# Changing a minibinder against a viral FCP1 homology domain

The starting design was a 72-residue minibinder that laid a helix and three strands against an FCP1 homology domain-containing protein from a viral metagenome.

Target sequence: MEIRVDIDGTLCDYMDWDDAGEPVLESVFPRADVIDRVNELFDEGETIVIWTARVEGERAATEQQLRSFGVHYDRLEMGKPVFDLMIDDRARHPKDWLCGTAYGRPW

Starting design: SMKKRLRVELVLAFKDENGEVAEIVVLDVDIEVDVDASEEEIREVVAEVVREIVEEKKKEGLKLLYVGMRVQ

A model of the two together, with the target as the first chain:
Amino acid sequence: MEIRVDIDGTLCDYMDWDDAGEPVLESVFPRADVIDRVNELFDEGETIVIWTARVEGERAATEQQLRSFGVHYDRLEMGKPVFDLMIDDRARHPKDWLCGTAYGRPW
Amino acid sequence: SMKKRLRVELVLAFKDENGEVAEIVVLDVDIEVDVDASEEEIREVVAEVVREIVEEKKKEGLKLLYVGMRVQ
């Protein structure tokens, strides 16, 4: 099965900025629970595609970050379209996914 | 005191004034925390290390793009 996983807001928190335009560094850590679950799916033989809105010029830095997080994946796809909200029967919020809540599809 | 040493791998990517990736800093650092330190306390110590590097790169005209970290 092909499973697509976002980076920012999913595998790690968003980079936040304070009122002075400085990065809020306490918010940029990996989400170990999400990463562990993705790695379990990878180890079970699922195809993991990291799919990010980051641009192609950031590929090398993104690969280094994913390696530092210990994320296992098959492909990294850059340039995911930017959107505000996604309503889709195949989407899961990482919080809901980790709670083990069943959503009407046999995954 | 009841301290422990943790080794943390850090990856910091920096962009220049044109928005292009200009530098990737990869380093291992040792931090000292209380033996019973919470995950939040560990994150705060790591954030201070990262902040020092960010401030040095800011003097070179570089802005932080990404941070990667792993506690080993």

The binder's helix ran along a target loop bearing E22, L25, E26 and F29. Its third strand met a target helix, where binder V67 and M69 made backbone hydrogen bonds to target Q65 and S68. All structures and effects reported here were computed, not measured.

## V46I

V46, in the binder's helix, rested against target F29. The V46I mutant was predicted to be beneficial and became the current lead. I46 still met F29, and its extra carbon probably filled the space beside the ring better. Elsewhere, binder R70 drew near the like-charged target R67.

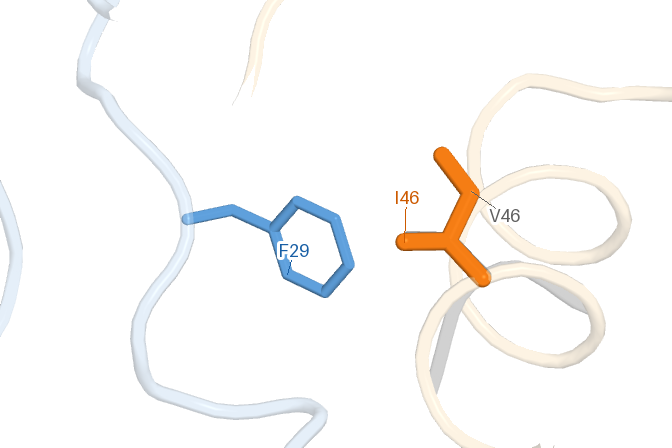
V46I beside target F29, with the old side chain gray, the new one orange and the target's residues blue. Only one of the repeated predictions is pictured each time, with dashes for its possible hydrogen bonds; only those that persist from model to model count as bonds in the text.

## A47R+L65V

Binder A47, in the helix, touched target L25 and E26, while L65, on the third strand, touched target E58. There was reason to expect stronger binding from A47R+L65V, and both changes were kept. R47 reached target F29 as well, V65 only grazed target M15, and binder V54 gained target P23. Binder Y66 lost target A61 and Q65. Arginine's longer reach was a plausible cause, though the changes were not separated.

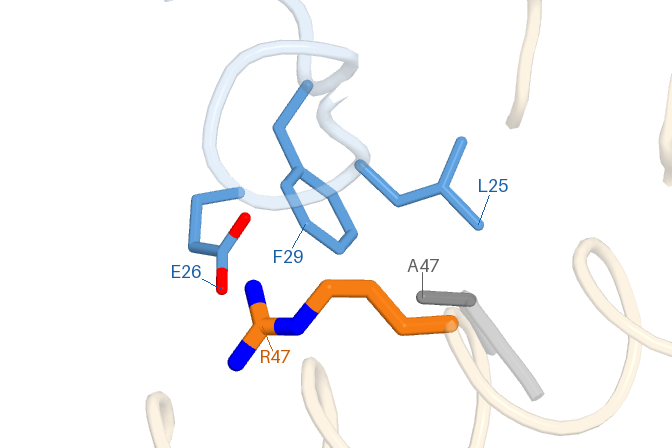
A47R with target L25, E26 and F29.

## E9N+R43H

Binder E9, on the first strand, formed a salt bridge with target R67, and helix residue R43 lay against target F29. Predicted affinity following E9N+R43H fell far below that of the current lead. The mutant could not be placed reliably. Losing the charge pair, the long chain beside F29, or both may have been responsible.

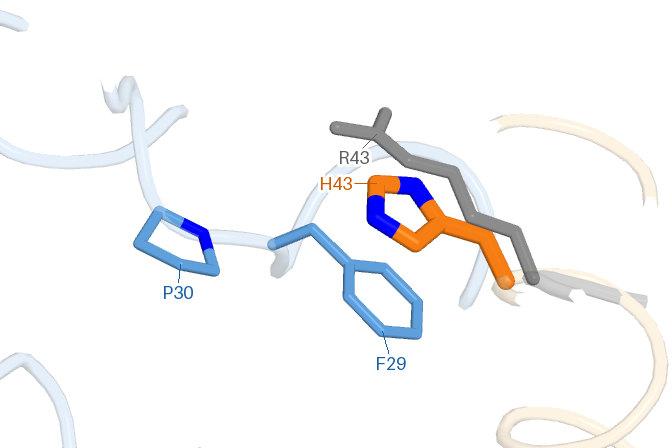
R43H near target F29 and P30.

## R47Y+R70S

Binder R47 spanned target L25, E26 and F29, while R70, on the third strand, sat near target R67. R47Y+R70S was computed to be severely detrimental and was dropped. No dependable binding mode emerged, so any relief of charge repulsion at position 70 was apparently outweighed.

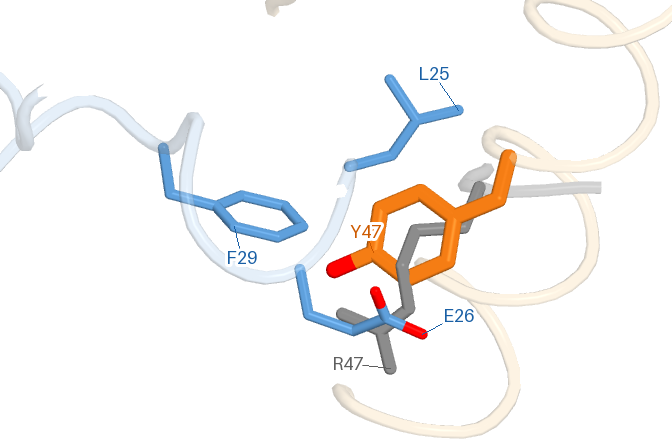
R47Y with target L25, E26 and F29.

## I46V+R47G

Binder I46 and R47 both leaned on target F29, with R47 also covering L25 and E26. I46V+R47G was expected to bind much more weakly than the current lead. Its placement was uncertain. Both changes removed packing surface, and glycine may also have loosened the helix.

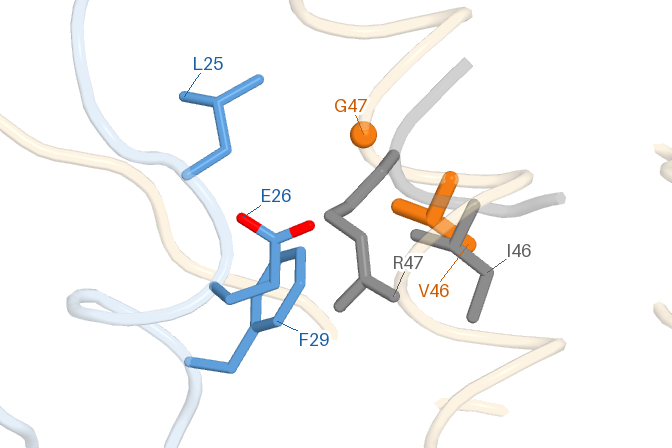
I46V+R47G facing target L25, E26 and F29.

## M2R+R47A

Binder M2, in a loop, had no lasting contact with the target, whereas R47 lay across target L25, E26 and F29. Modelled affinity decreased following M2R+R47A, and the current lead stood. R2 likewise found no steady partner, and A47 merely brushed L25 and F29. The shortening at position 47 was therefore the likelier cause.

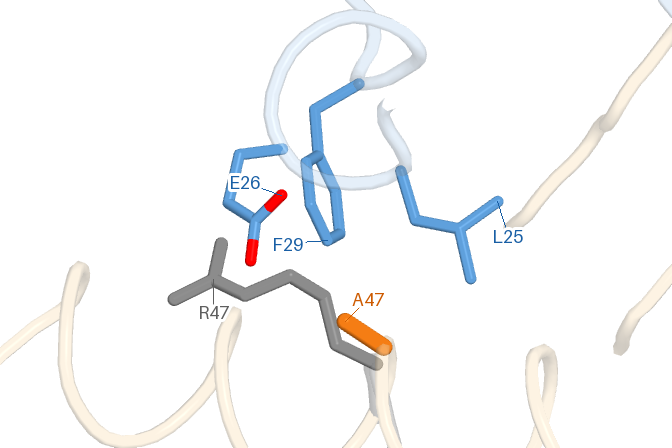
R47A beside target L25, E26 and F29.

## R47F+V54I

Along the binder's helix, R47 met target L25, E26 and F29, and V54 met target P23. R47F+V54I was predicted to be highly detrimental and was set aside. The complex had no well-defined arrangement. A rigid ring may have fitted the loop less well than flexible arginine, or isoleucine may have crowded P23.

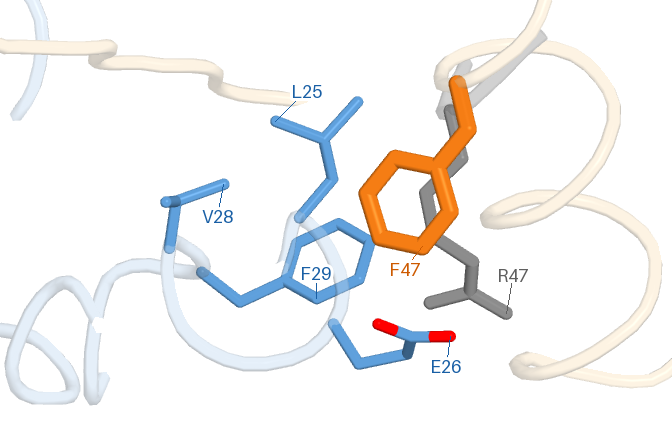
R47F with target L25, E26, V28 and F29.

## L64Q

Binder L64, on the third strand, nestled against target M15 and P23. There was reason to expect far weaker binding from L64Q, which was not kept. This single change left the binder without a reliable position, suggesting that the hydrophobic patch was a poor home for a polar amide.

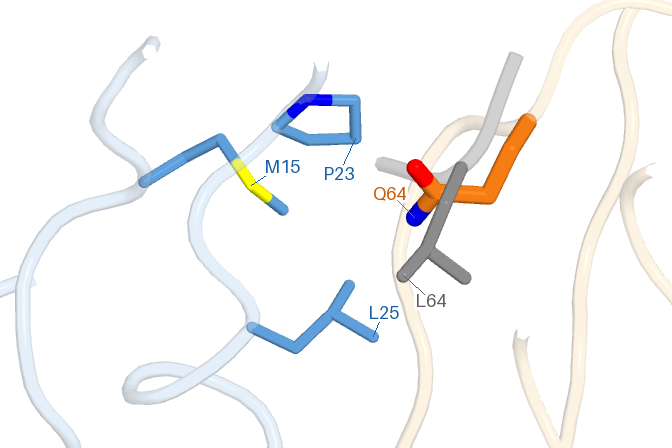
L64Q near target M15, P23 and L25.

## I46V+K58A

In the binder's helix, I46 touched target F29 and K58 formed a salt bridge with target E22. Against the current lead, predicted affinity dropped sharply following I46V+K58A, and no trustworthy complex emerged. The starting design had docked with V46, which pointed toward the lost salt bridge, although the two losses may have compounded.

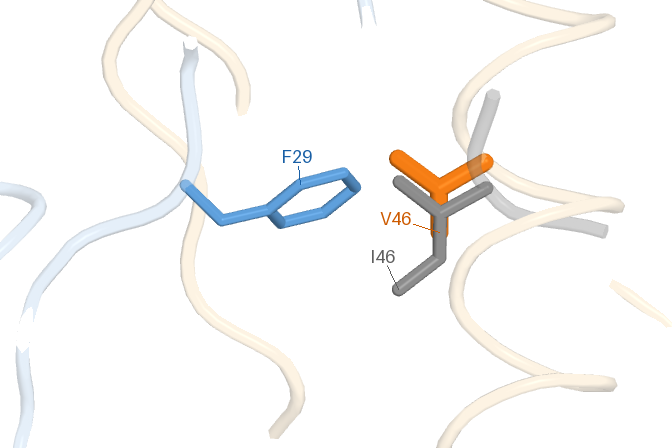
I46V beside target F29.

## V67L

Binder V67, on the third strand, contacted target V28 and made a backbone hydrogen bond to target Q65. V67L was computed to be strongly detrimental and was discarded. L67 kept both interactions, so the contacts did not explain the result. Perhaps compact, beta-branched valine suited the strand better.

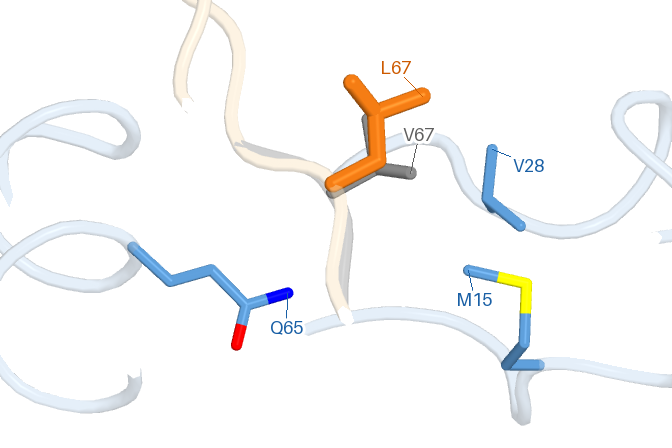
V67L among target M15, V28 and Q65.

## V65T

Binder V65 made only glancing contact with target M15. V65T was expected to weaken binding, so the current lead remained. T65 grazed M15 in the same way, and binder Y66 regained target A61. The change put a hydroxyl in place of a methyl group, but the contacts offered no clear reason for the decline.

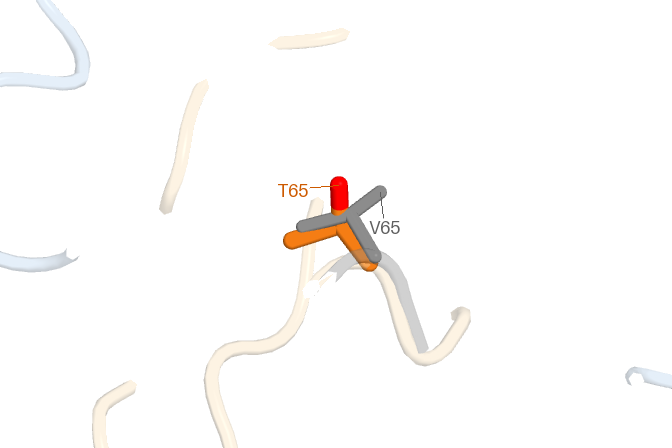
V65T, with no target residue close enough to be drawn.

## L64M+G68F

On the binder's third strand, L64 sat against target M15 and P23, and G68 skimmed target Q65, S68 and F69. Modelled affinity following L64M+G68F fell far below that of the current lead. The mutant found no convincing fit. A phenyl ring may have lacked room so near the target helix, though methionine could have contributed.

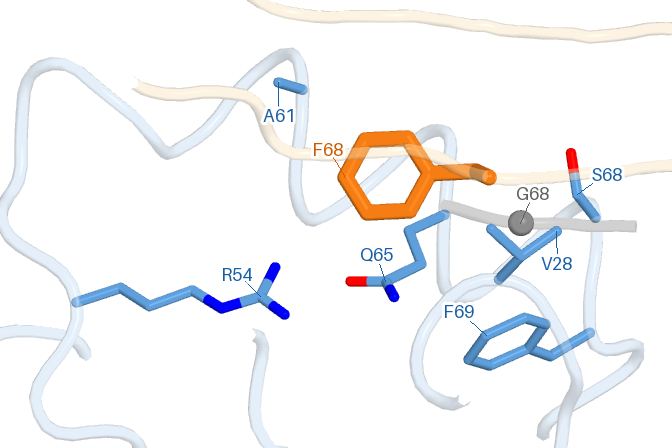
G68F with target residues including Q65, S68 and F69.

## R43K+M69Y

Binder R43 touched target F29. M69, on the third strand, lay against target V28, F29 and P30, with a backbone hydrogen bond to S68. R43K+M69Y was predicted to be very detrimental and was not pursued. Its docking was unresolved. Bulky, rigid tyrosine seemed a likelier culprit than the conservative change to lysine.

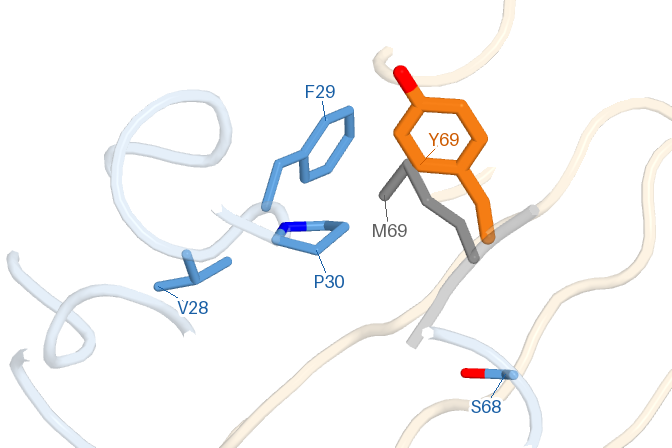
M69Y with target V28, F29, P30 and S68.

## A13Y+I24M

Binder A13, on the first strand, scarcely reached target A61, while I24, on the second, contacted target A60, A61 and Q64. There was reason to expect weaker binding from A13Y+I24M, and it was dropped. Y13 engaged target E58 and A61, and binder K15 and R70 gained target E58 and S68, respectively, but M24 lost A60. The added contacts may have come with a poorer fit.

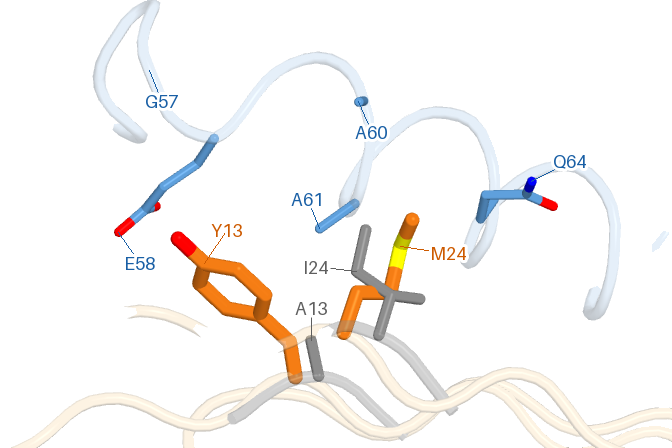
A13Y+I24M facing target G57, E58, A60, A61 and Q64.

## R47Q

Binder R47 still covered target L25, E26 and F29. Predicted affinity decreased steeply following R47Q, so arginine stayed. The mutant could not be positioned with confidence. This change isolated position 47 and suggested that a flexible polar chain was not enough: arginine's length, its charge near E26, or both seemed to matter.

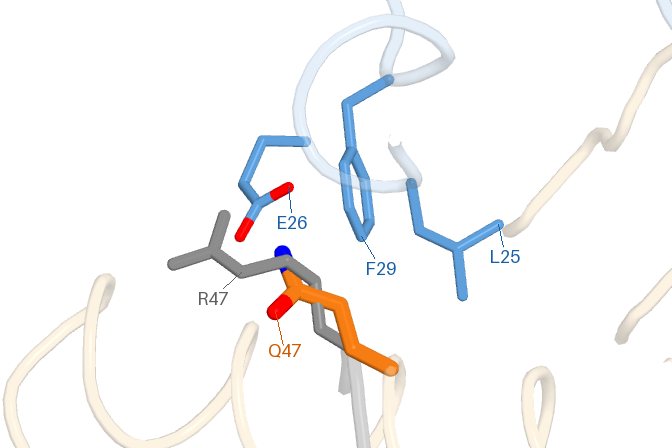
R47Q beside target L25, E26 and F29.

## V21M+R43K

Binder V21, in a loop, lightly touched target E58 and A61, and R43 rested on target F29. V21M+R43K was computed to be beneficial and became the current lead. M21 settled against E58, while K43 kept F29. Methionine's reach may have helped, but neither change was tried alone. The acceptance of lysine here cast further suspicion on M69Y in the earlier pair.

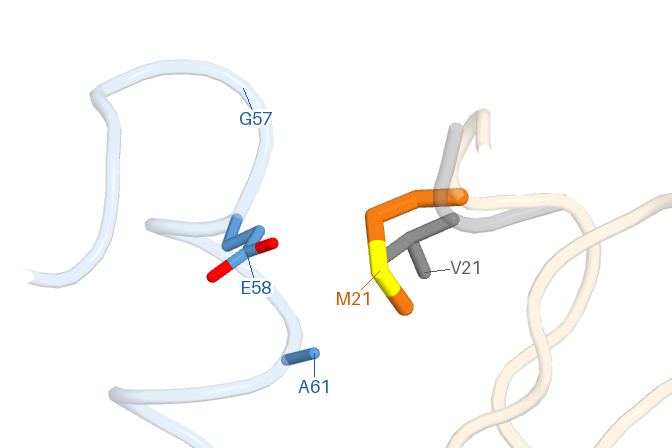
V21M near target G57, E58 and A61.

## M21S+R70F

Binder M21 lay against target E58, and R70 remained near target R67. M21S+R70F was expected to bind far more weakly than the current lead. No reliable complex was obtained. Serine probably gave up the packing on E58, yet both mutants lacking R70 had fared badly, so that arginine may have been useful despite its like-charged neighbor.

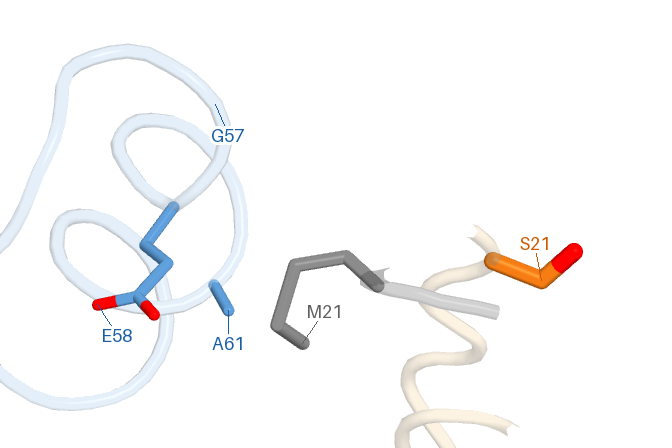
M21S laid onto the earlier design's pose, with target G57, E58 and A61.

## V65L+Y66L

On the binder's third strand, V65 grazed target M15 and W17, while Y66 contacted target R54 and E58 and hydrogen-bonded to the latter. Predicted affinity increased following V65L+Y66L, which became the current lead. The restored L65 covered E58, and L66 lay against target A61 and Q65. Binder V11 lost target S68, I24 lost target Q64, and R47 lost a hydrogen bond to the backbone of target E26. Together, the leucines may have fitted the target helix well enough to offset these losses.

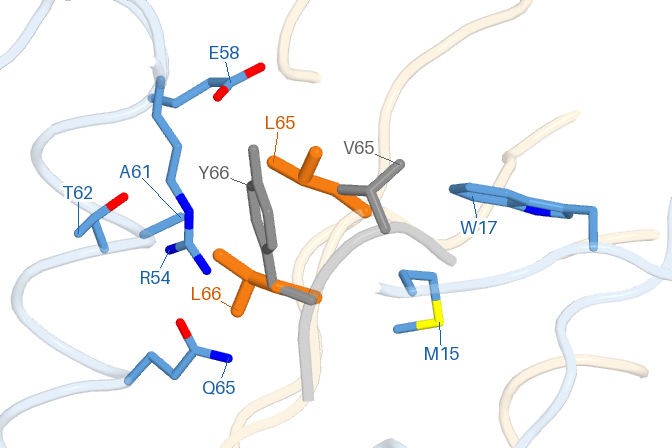
V65L+Y66L with target residues including M15, R54, E58, A61 and Q65.

## R47Y

Binder R47 lay across target L25, E26 and F29 and hydrogen-bonded to the backbone of L25. R47Y was predicted to be detrimental and was not kept. Y47 retained the packing on L25 and F29, but neither E26 nor the hydrogen bond. Binder R51 also lost target L25, and M69 lost target P30. The ring apparently replaced only the nonpolar part of arginine's role.

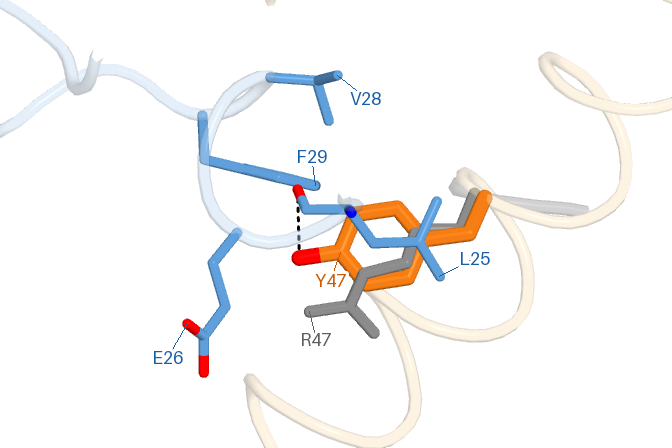
R47Y with target L25, E26, V28 and F29.

## V21M+R43K+V46I+A47R+Y66L

The best design overall came from the V65L+Y66L mutant and carried these five changes, with position 65 back at its original leucine. It was predicted to bind far better than the starting design, through a confidently modelled interface.

Final design: SMKKRLRVELVLAFKDENGEMAEIVVLDVDIEVDVDASEEEIKEVIREVVREIVEEKKKEGLKLLLVGMRVQ

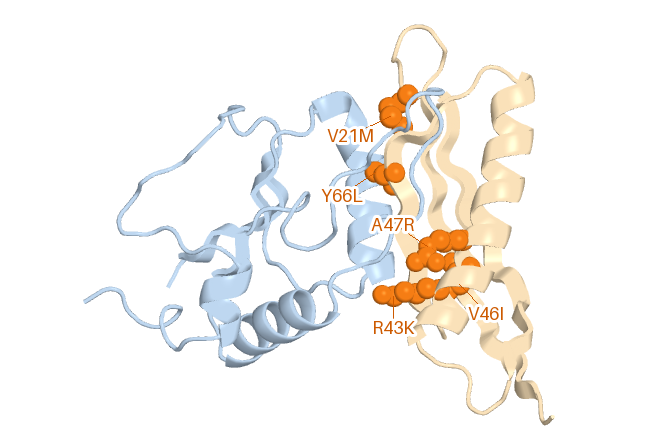
The final complex, with the target pale blue, the binder pale orange and the side chains that differ from the start as orange spheres.

Against the target loop, the predictions favored isoleucine at binder position 46, beside target F29, and arginine at 47, which combined long-chain packing with a hydrogen bond to the target backbone. Every mutant that replaced R47 fared worse, whether with a small, polar or aromatic residue. Lysine was acceptable at 43.

On the binder's third strand, they favored nonpolar side chains of particular sizes: L64 on target M15 and P23, V67 on V28, and the L65 and L66 pair on the target helix. Evidence from paired changes also supported keeping binder G68, M69 and M21, along with the salt bridges from binder E9 to target R67 and binder K58 to target E22.

The predictions argued against polar residues at binder positions 64 and 65 and against leucine at 67. Less certainly, they disfavored aromatic rings at 68 or 69, and replacing R70 merely because it lay near a like charge.